Designing a minibinder against F-box and leucine-rich repeat protein 17

The starting design is a 68-residue, three-helix minibinder against F-box and leucine-rich repeat protein 17 from Actinopteri. All structures and binding effects described here are computed, not measured.

Target sequence: FSCNACVEIIAKEGRSLKELYLVSCKITDHALIAIGQYSSSIETVDAGWCKEITDQGATQIARSSKSLRYLGLMRCDKVNEETVERLVLQYPHIVFSTVMQDCKRTLERAYQMGWSPNTSTAS

Starting design: DEERERLRELARQLVRVIKRRMGIPDDEEDEEVVELLMEDLEEYKEYHEEHYGGEDIFDVFEDWLEDQ

Binder helix 1 lies against target M100, C103, K104 and L107. Helix 2 runs from target A110, T106 and R109 across to W49, D46 and Y21, while helix 3 sets F61 and W64 against target M74, V99 and M100. Every change is in the binder, and each mutant is compared with the reference, the best design so far.

Problem 1. What does F61→L do in helix 3? Solution. Predicted binding is about the same, and F61 stays. Leucine gives up the ring's contacts with target M74 and V99, and binder D67 loses its salt bridge to target R75. The contacts do not explain why this is tolerated.

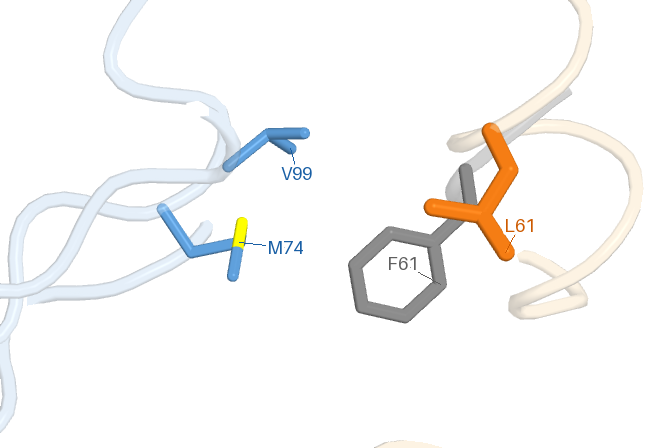
F61→L beside target M74 and V99, with the old side chain gray, the new one orange and target residues blue. Each close-up shows one of several predicted models, with close polar atoms joined by dashes; only those that persist from model to model count as bonds in the text.

Problem 2. How does I18→V in helix 1 fare? Solution. It outperforms the reference in silico and replaces it. Valine, one carbon smaller, keeps target M100, C103 and K104 but leaves L107, while binder E32 gains target W115. The smaller branched side chain may let the helices settle differently.

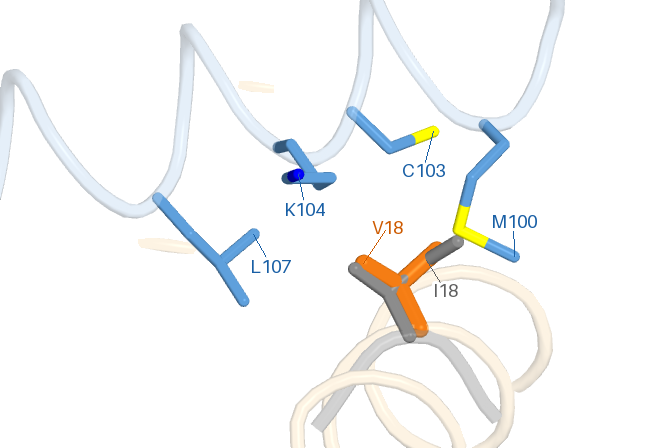
I18→V with target M100, C103, K104 and L107.

Problem 3. What follows from the loop change E55→A? Solution. Predicted binding holds level, so E55 remains. Neither side chain has a lasting target contact, suggesting that the charge contributes little in this design.

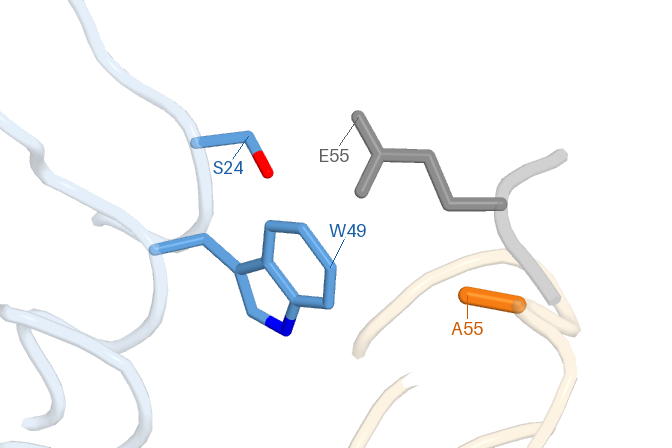
E55→A with target S24 and W49.

Problem 4. Does E32→L in helix 2 matter? Solution. The mutant roughly ties the reference in silico and is set aside. Packing against target W115 gives way to packing against A110, apparently an even trade.

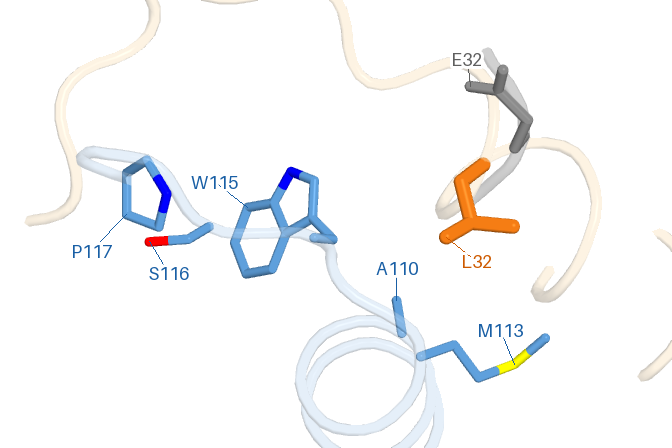
E32→L with target A110, M113 and W115.

Problem 5. What is the effect of E55→Q? Solution. Predicted binding is essentially unchanged, and the reference stands. The neutral amide, like the acid it replaces, finds no steady partner on the target.

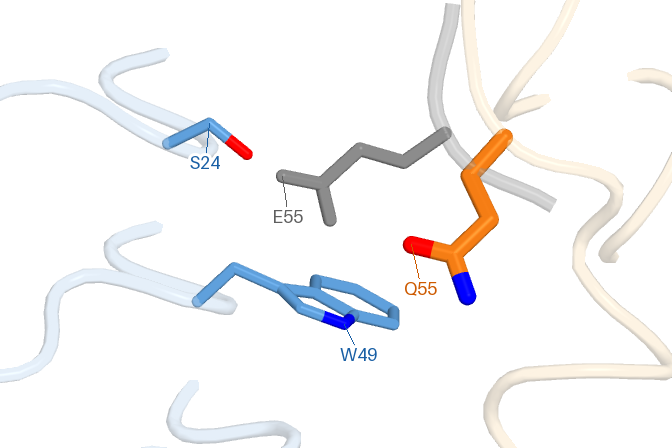
E55→Q with target S24 and W49.

Problem 6. How do L14→D in helix 1, D30→P in a loop and L37→R in helix 2 act together? Solution. Predicted binding is far weaker, with no reliable placement on the target, and all three are dropped. In the reference, both leucines touch target C103, and binder L37 also meets target T106. Burying charges there is probably costly, though no change is tested alone.

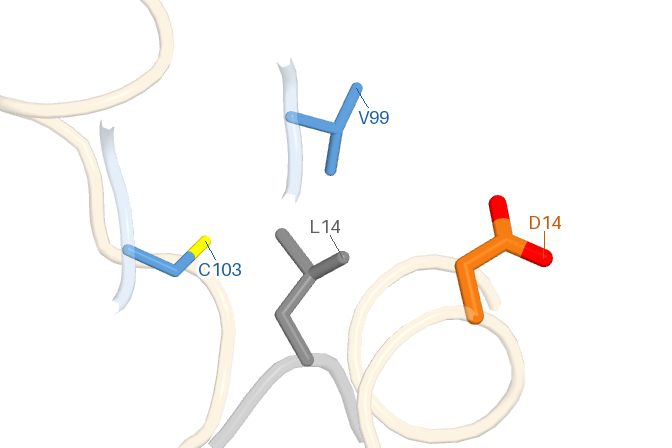
L14→D, laid onto the reference pose, with target V99 and C103.

Problem 7. What does W64→I do in helix 3? Solution. It gives a poorer predicted binder and is discarded. Isoleucine still touches target V99 and M100, but binder R21 loses target M100, and binder Y47 loses target Y21 and its hydrogen bond to D46. New contacts elsewhere, including a salt bridge from binder E55 to target R75, apparently fail to compensate.

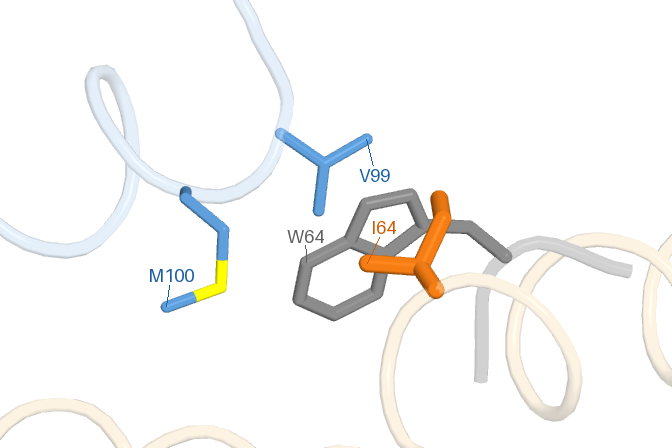
W64→I with target V99 and M100.

Problem 8. How does K19→Q in helix 1 compare? Solution. It is a comparable predicted binder and is not adopted. Packing on target L107 is exchanged for a hydrogen bond to target Y111, while binder M22 takes up the L107 contact, perhaps preserving the balance.

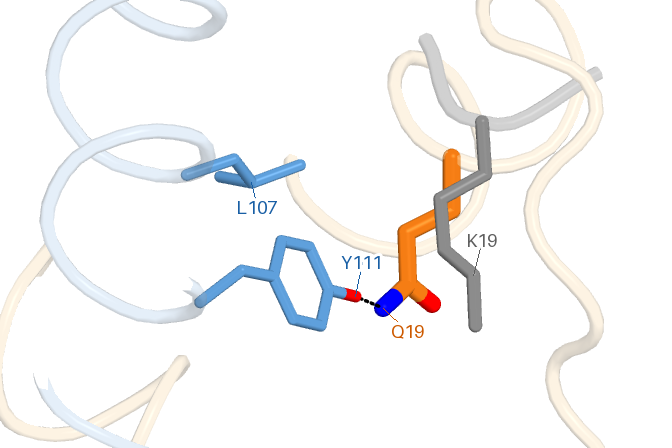
K19→Q with target L107 and Y111.

Problem 9. What comes of V60→L in helix 3? Solution. Predicted binding hardly moves, so V60 stays. Either aliphatic side chain rests against target W49. Binder H48 gains that ring too, while binder E32 loses target W115.

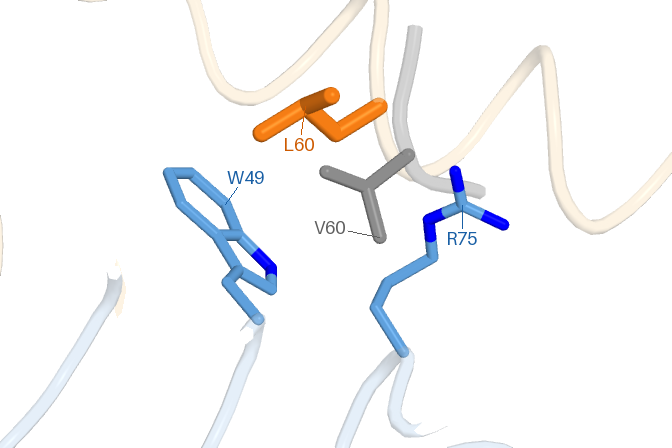
V60→L with target W49 and R75.

Problem 10. How does W64→F fare? Solution. Predicted binding is stronger, and this mutant becomes the reference. Phenylalanine keeps target V99 and M100, binder H48 gains target W49, and binder M22 replaces K19 against target L107. Given the isoleucine result, this nonpolar patch seems to suit a compact aromatic ring, and smaller size alone is not enough.

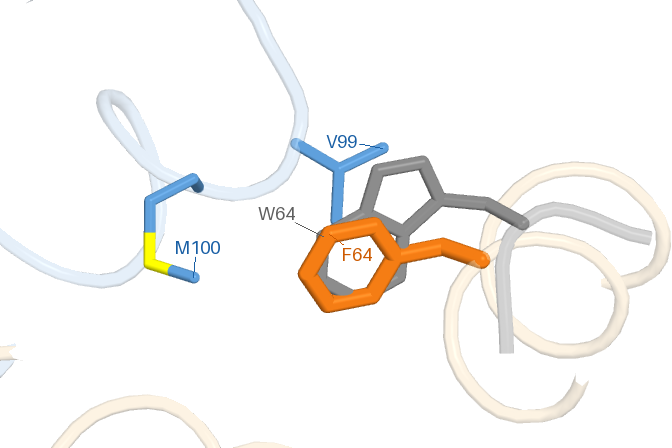
W64→F with target V99 and M100.

Problem 11. What happens with M22→Q in helix 1? Solution. It underperforms in silico by a wide margin, and M22 is kept. Methionine spans target K104, L107 and E108, whereas glutamine reaches only K104. Binder R21 also loses its salt bridge to target E85. A polar amide probably cannot replace the flexible, nonpolar thioether against this helix.

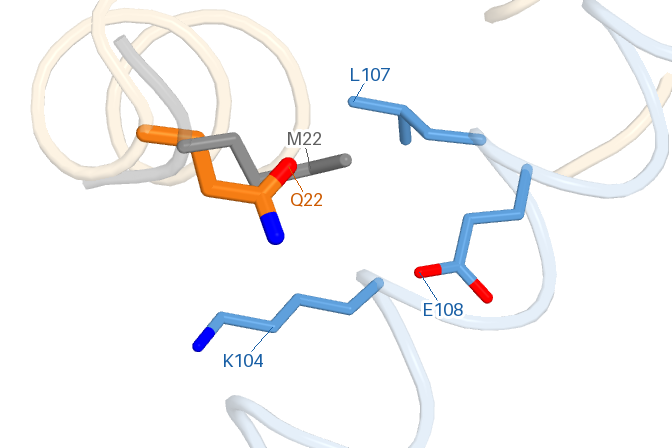
M22→Q with target K104, L107 and E108.

Problem 12. What does the reversal V18→I do now? Solution. The two designs are about equal in silico, and V18 remains. Both side chains touch target M100, C103, K104 and L107 here, so valine's earlier advantage seems to depend on the surrounding design.

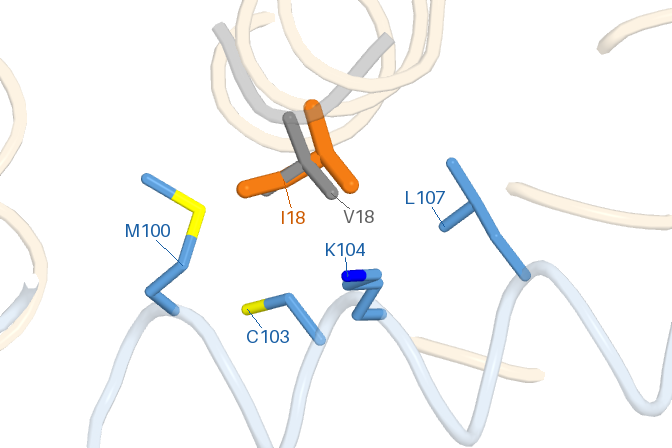
V18→I with target M100, C103, K104 and L107.

Problem 13. How do K19→R, Y44→W and V60→W, one in each helix, combine? Solution. The mutant is a poorer predicted binder and is dropped. Binder R19 reaches target W115, and binder W44 adds target V99, D102 and C103 to M74. Binder W60 keeps target R75 but trades W49 for V99 and a hydrogen bond to D77. However, the salt bridge from binder D40 to target R109 disappears, as do helix 2 contacts with target A110 and Y21. The added bulk may displace that helix, but no single change can be blamed.

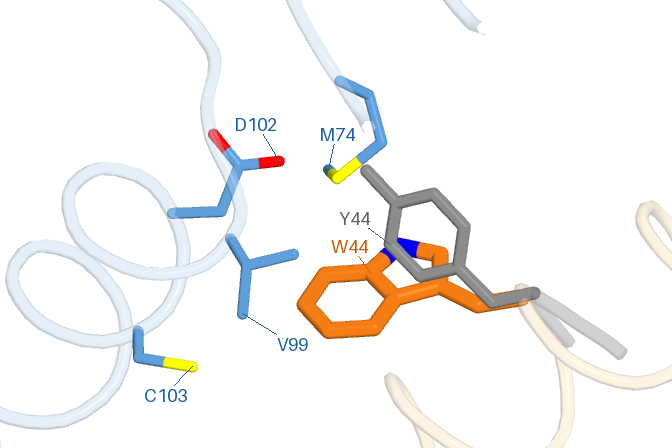
Y44→W, with the old binder laid onto the new pose, beside target M74, V99, D102 and C103.

Problem 14. What results from M22→K, E55→D and F64→W? Solution. Predicted binding is much weaker, no trustworthy pose emerges, and the reference stands. The changes put a charge against target K104 and L107, restore the larger ring at target V99 and M100, and shorten binder E55, which by now hydrogen-bonds to target W49 and pairs with R75. Their shares cannot be separated here.

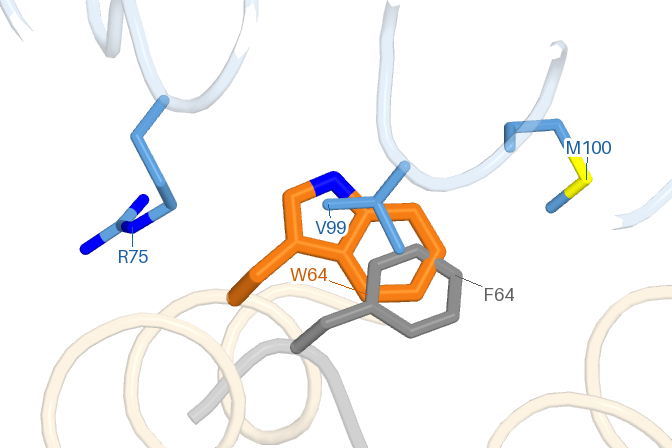
F64→W with target R75, V99 and M100.

Problem 15. What about L14→K, E55→D and F61→L? Solution. This is a far poorer predicted binder, with uncertain docking, and it is discarded. The original residues meet target C103, W49 and R75, and M74 and V99, respectively. As in mutant 6, a charge at binder position 14 is a plausible but unisolated cause.

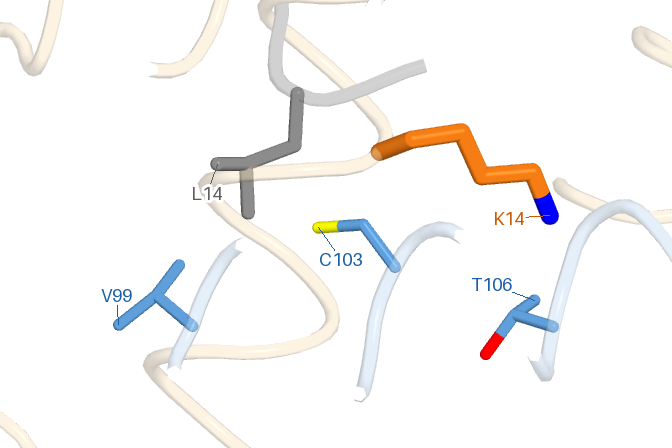
L14→K with target V99, C103 and T106.

Problem 16. What does M22→K do alone? Solution. It greatly underperforms in silico and cannot be placed reliably, so M22 stays. Lysine presumably spoils methionine's nonpolar packing on target L107 and brings like charge near target K104. This change could by itself account for mutant 14.

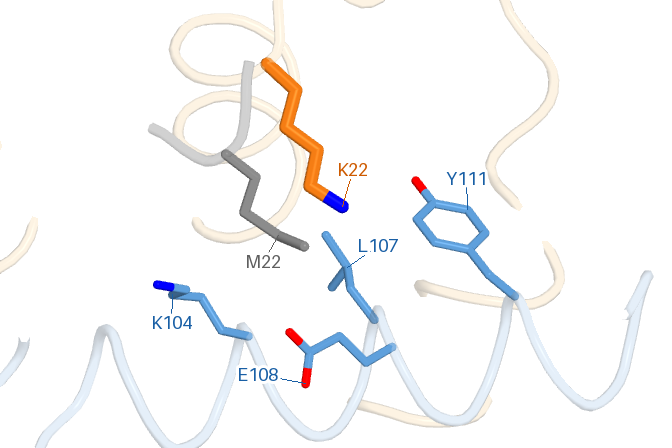
M22→K, laid onto the reference pose, with target K104, L107, E108 and Y111.

Problem 17. How does F61→M compare? Solution. Predicted binding is far weaker, and F61 is retained. Methionine fails to hold the ring's contacts with target M74 and V99. Leucine loses the same contacts harmlessly in mutant 1, so their loss is not a full explanation. The ring may matter more once the binder carries V18 and F64.

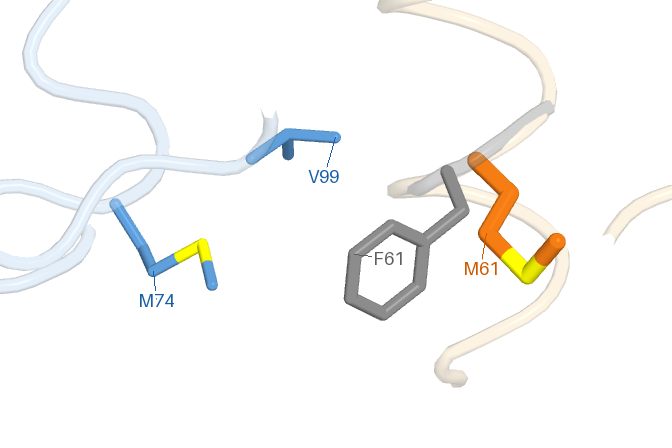
F61→M with target M74 and V99.

Problem 18. What do E32→D and Y52→M in helix 2 do alongside F64→H? Solution. The mutant underperforms heavily in silico, lacks a dependable pose and is dropped. Binder E32 has no steady contact in this reference, but Y52 touches target V23 and hydrogen-bonds to D46. Losing that hydroxyl, setting a polar histidine against target V99 and M100, or both could be responsible.

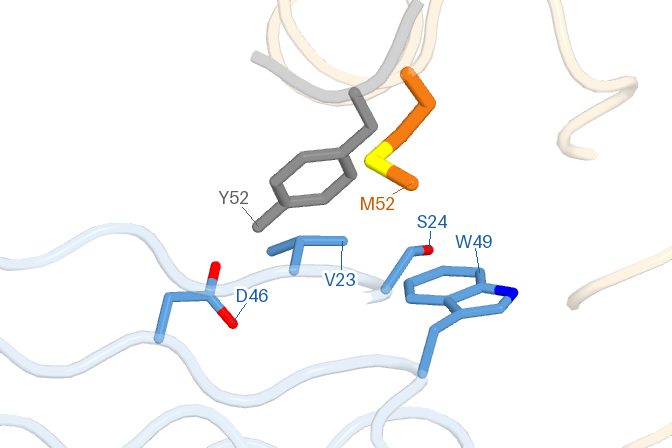
Y52→M, laid onto the reference pose, with target V23, S24, D46 and W49.

Problem 19. What is the effect of D1→S, V33→A and F61→Y? Solution. The mutant is a far better predicted binder and becomes the reference. The binder's first residue still has no steady target contact. In helix 2, alanine only grazes target A110, where valine lay against L107 and A110. Tyrosine preserves the aromatic contact with target M74 and V99 while adding a hydroxyl. These contacts do not explain the gain, and the credit belongs to the set.

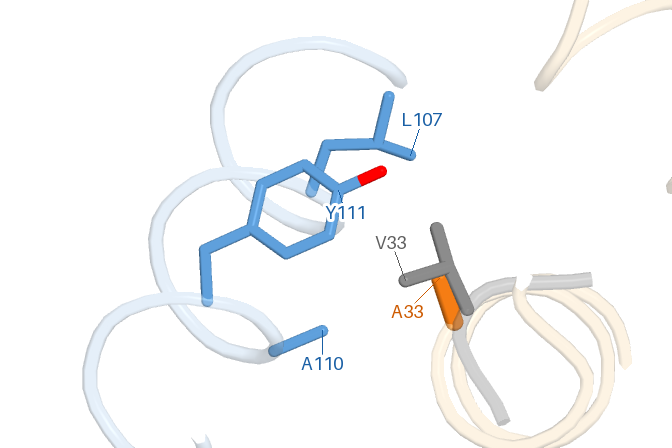
V33→A with target L107, A110 and Y111.

Mutant 19 is the best design overall. It carries D1→S, I18→V, V33→A, F61→Y and W64→F, its interface is modelled with confidence, and its predicted binding is far stronger than that of the starting design.

Final design: SEERERLRELARQLVRVVKRRMGIPDDEEDEEAVELLMEDLEEYKEYHEEHYGGEDIFDVYEDFLEDQ

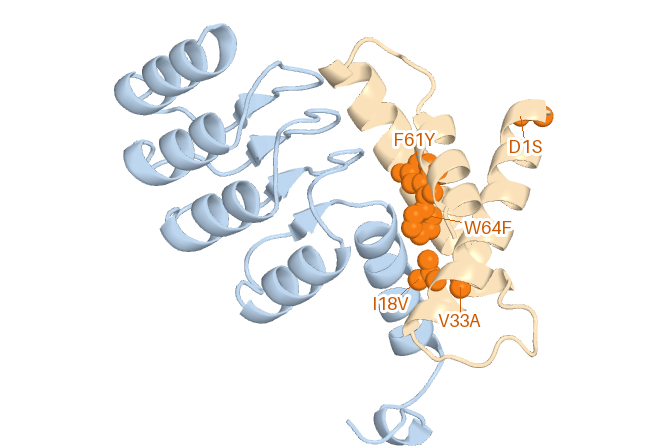
The final complex, with the target pale blue, the binder pale orange and side chains that differ from the start as orange spheres.

The predictions favor a nonpolar face against the target helix bearing M100, C103 and L107, supplied by binder L14, valine or isoleucine at 18, M22 and L37. Against target M74, V99 and M100 they favor single aromatic rings: phenylalanine at binder position 64 and phenylalanine or tyrosine at 61, the tyrosine tested only alongside S1 and A33.

Around this core, the final model pairs binder R21, D40 and D63 with target E85, R109 and R75, respectively. Binder Y47 and Y52 hydrogen-bond to target D46, and binder H48 and V60 cover target W49. Binder positions 19, 32, 55 and 60 tolerate the single changes tried, without gain. The predictions argue against glutamine or lysine at 22, isoleucine at 64 and methionine at 61. On the less direct evidence of combined changes, they also discourage charges at 14 and 37 and paired tryptophans at 44 and 60.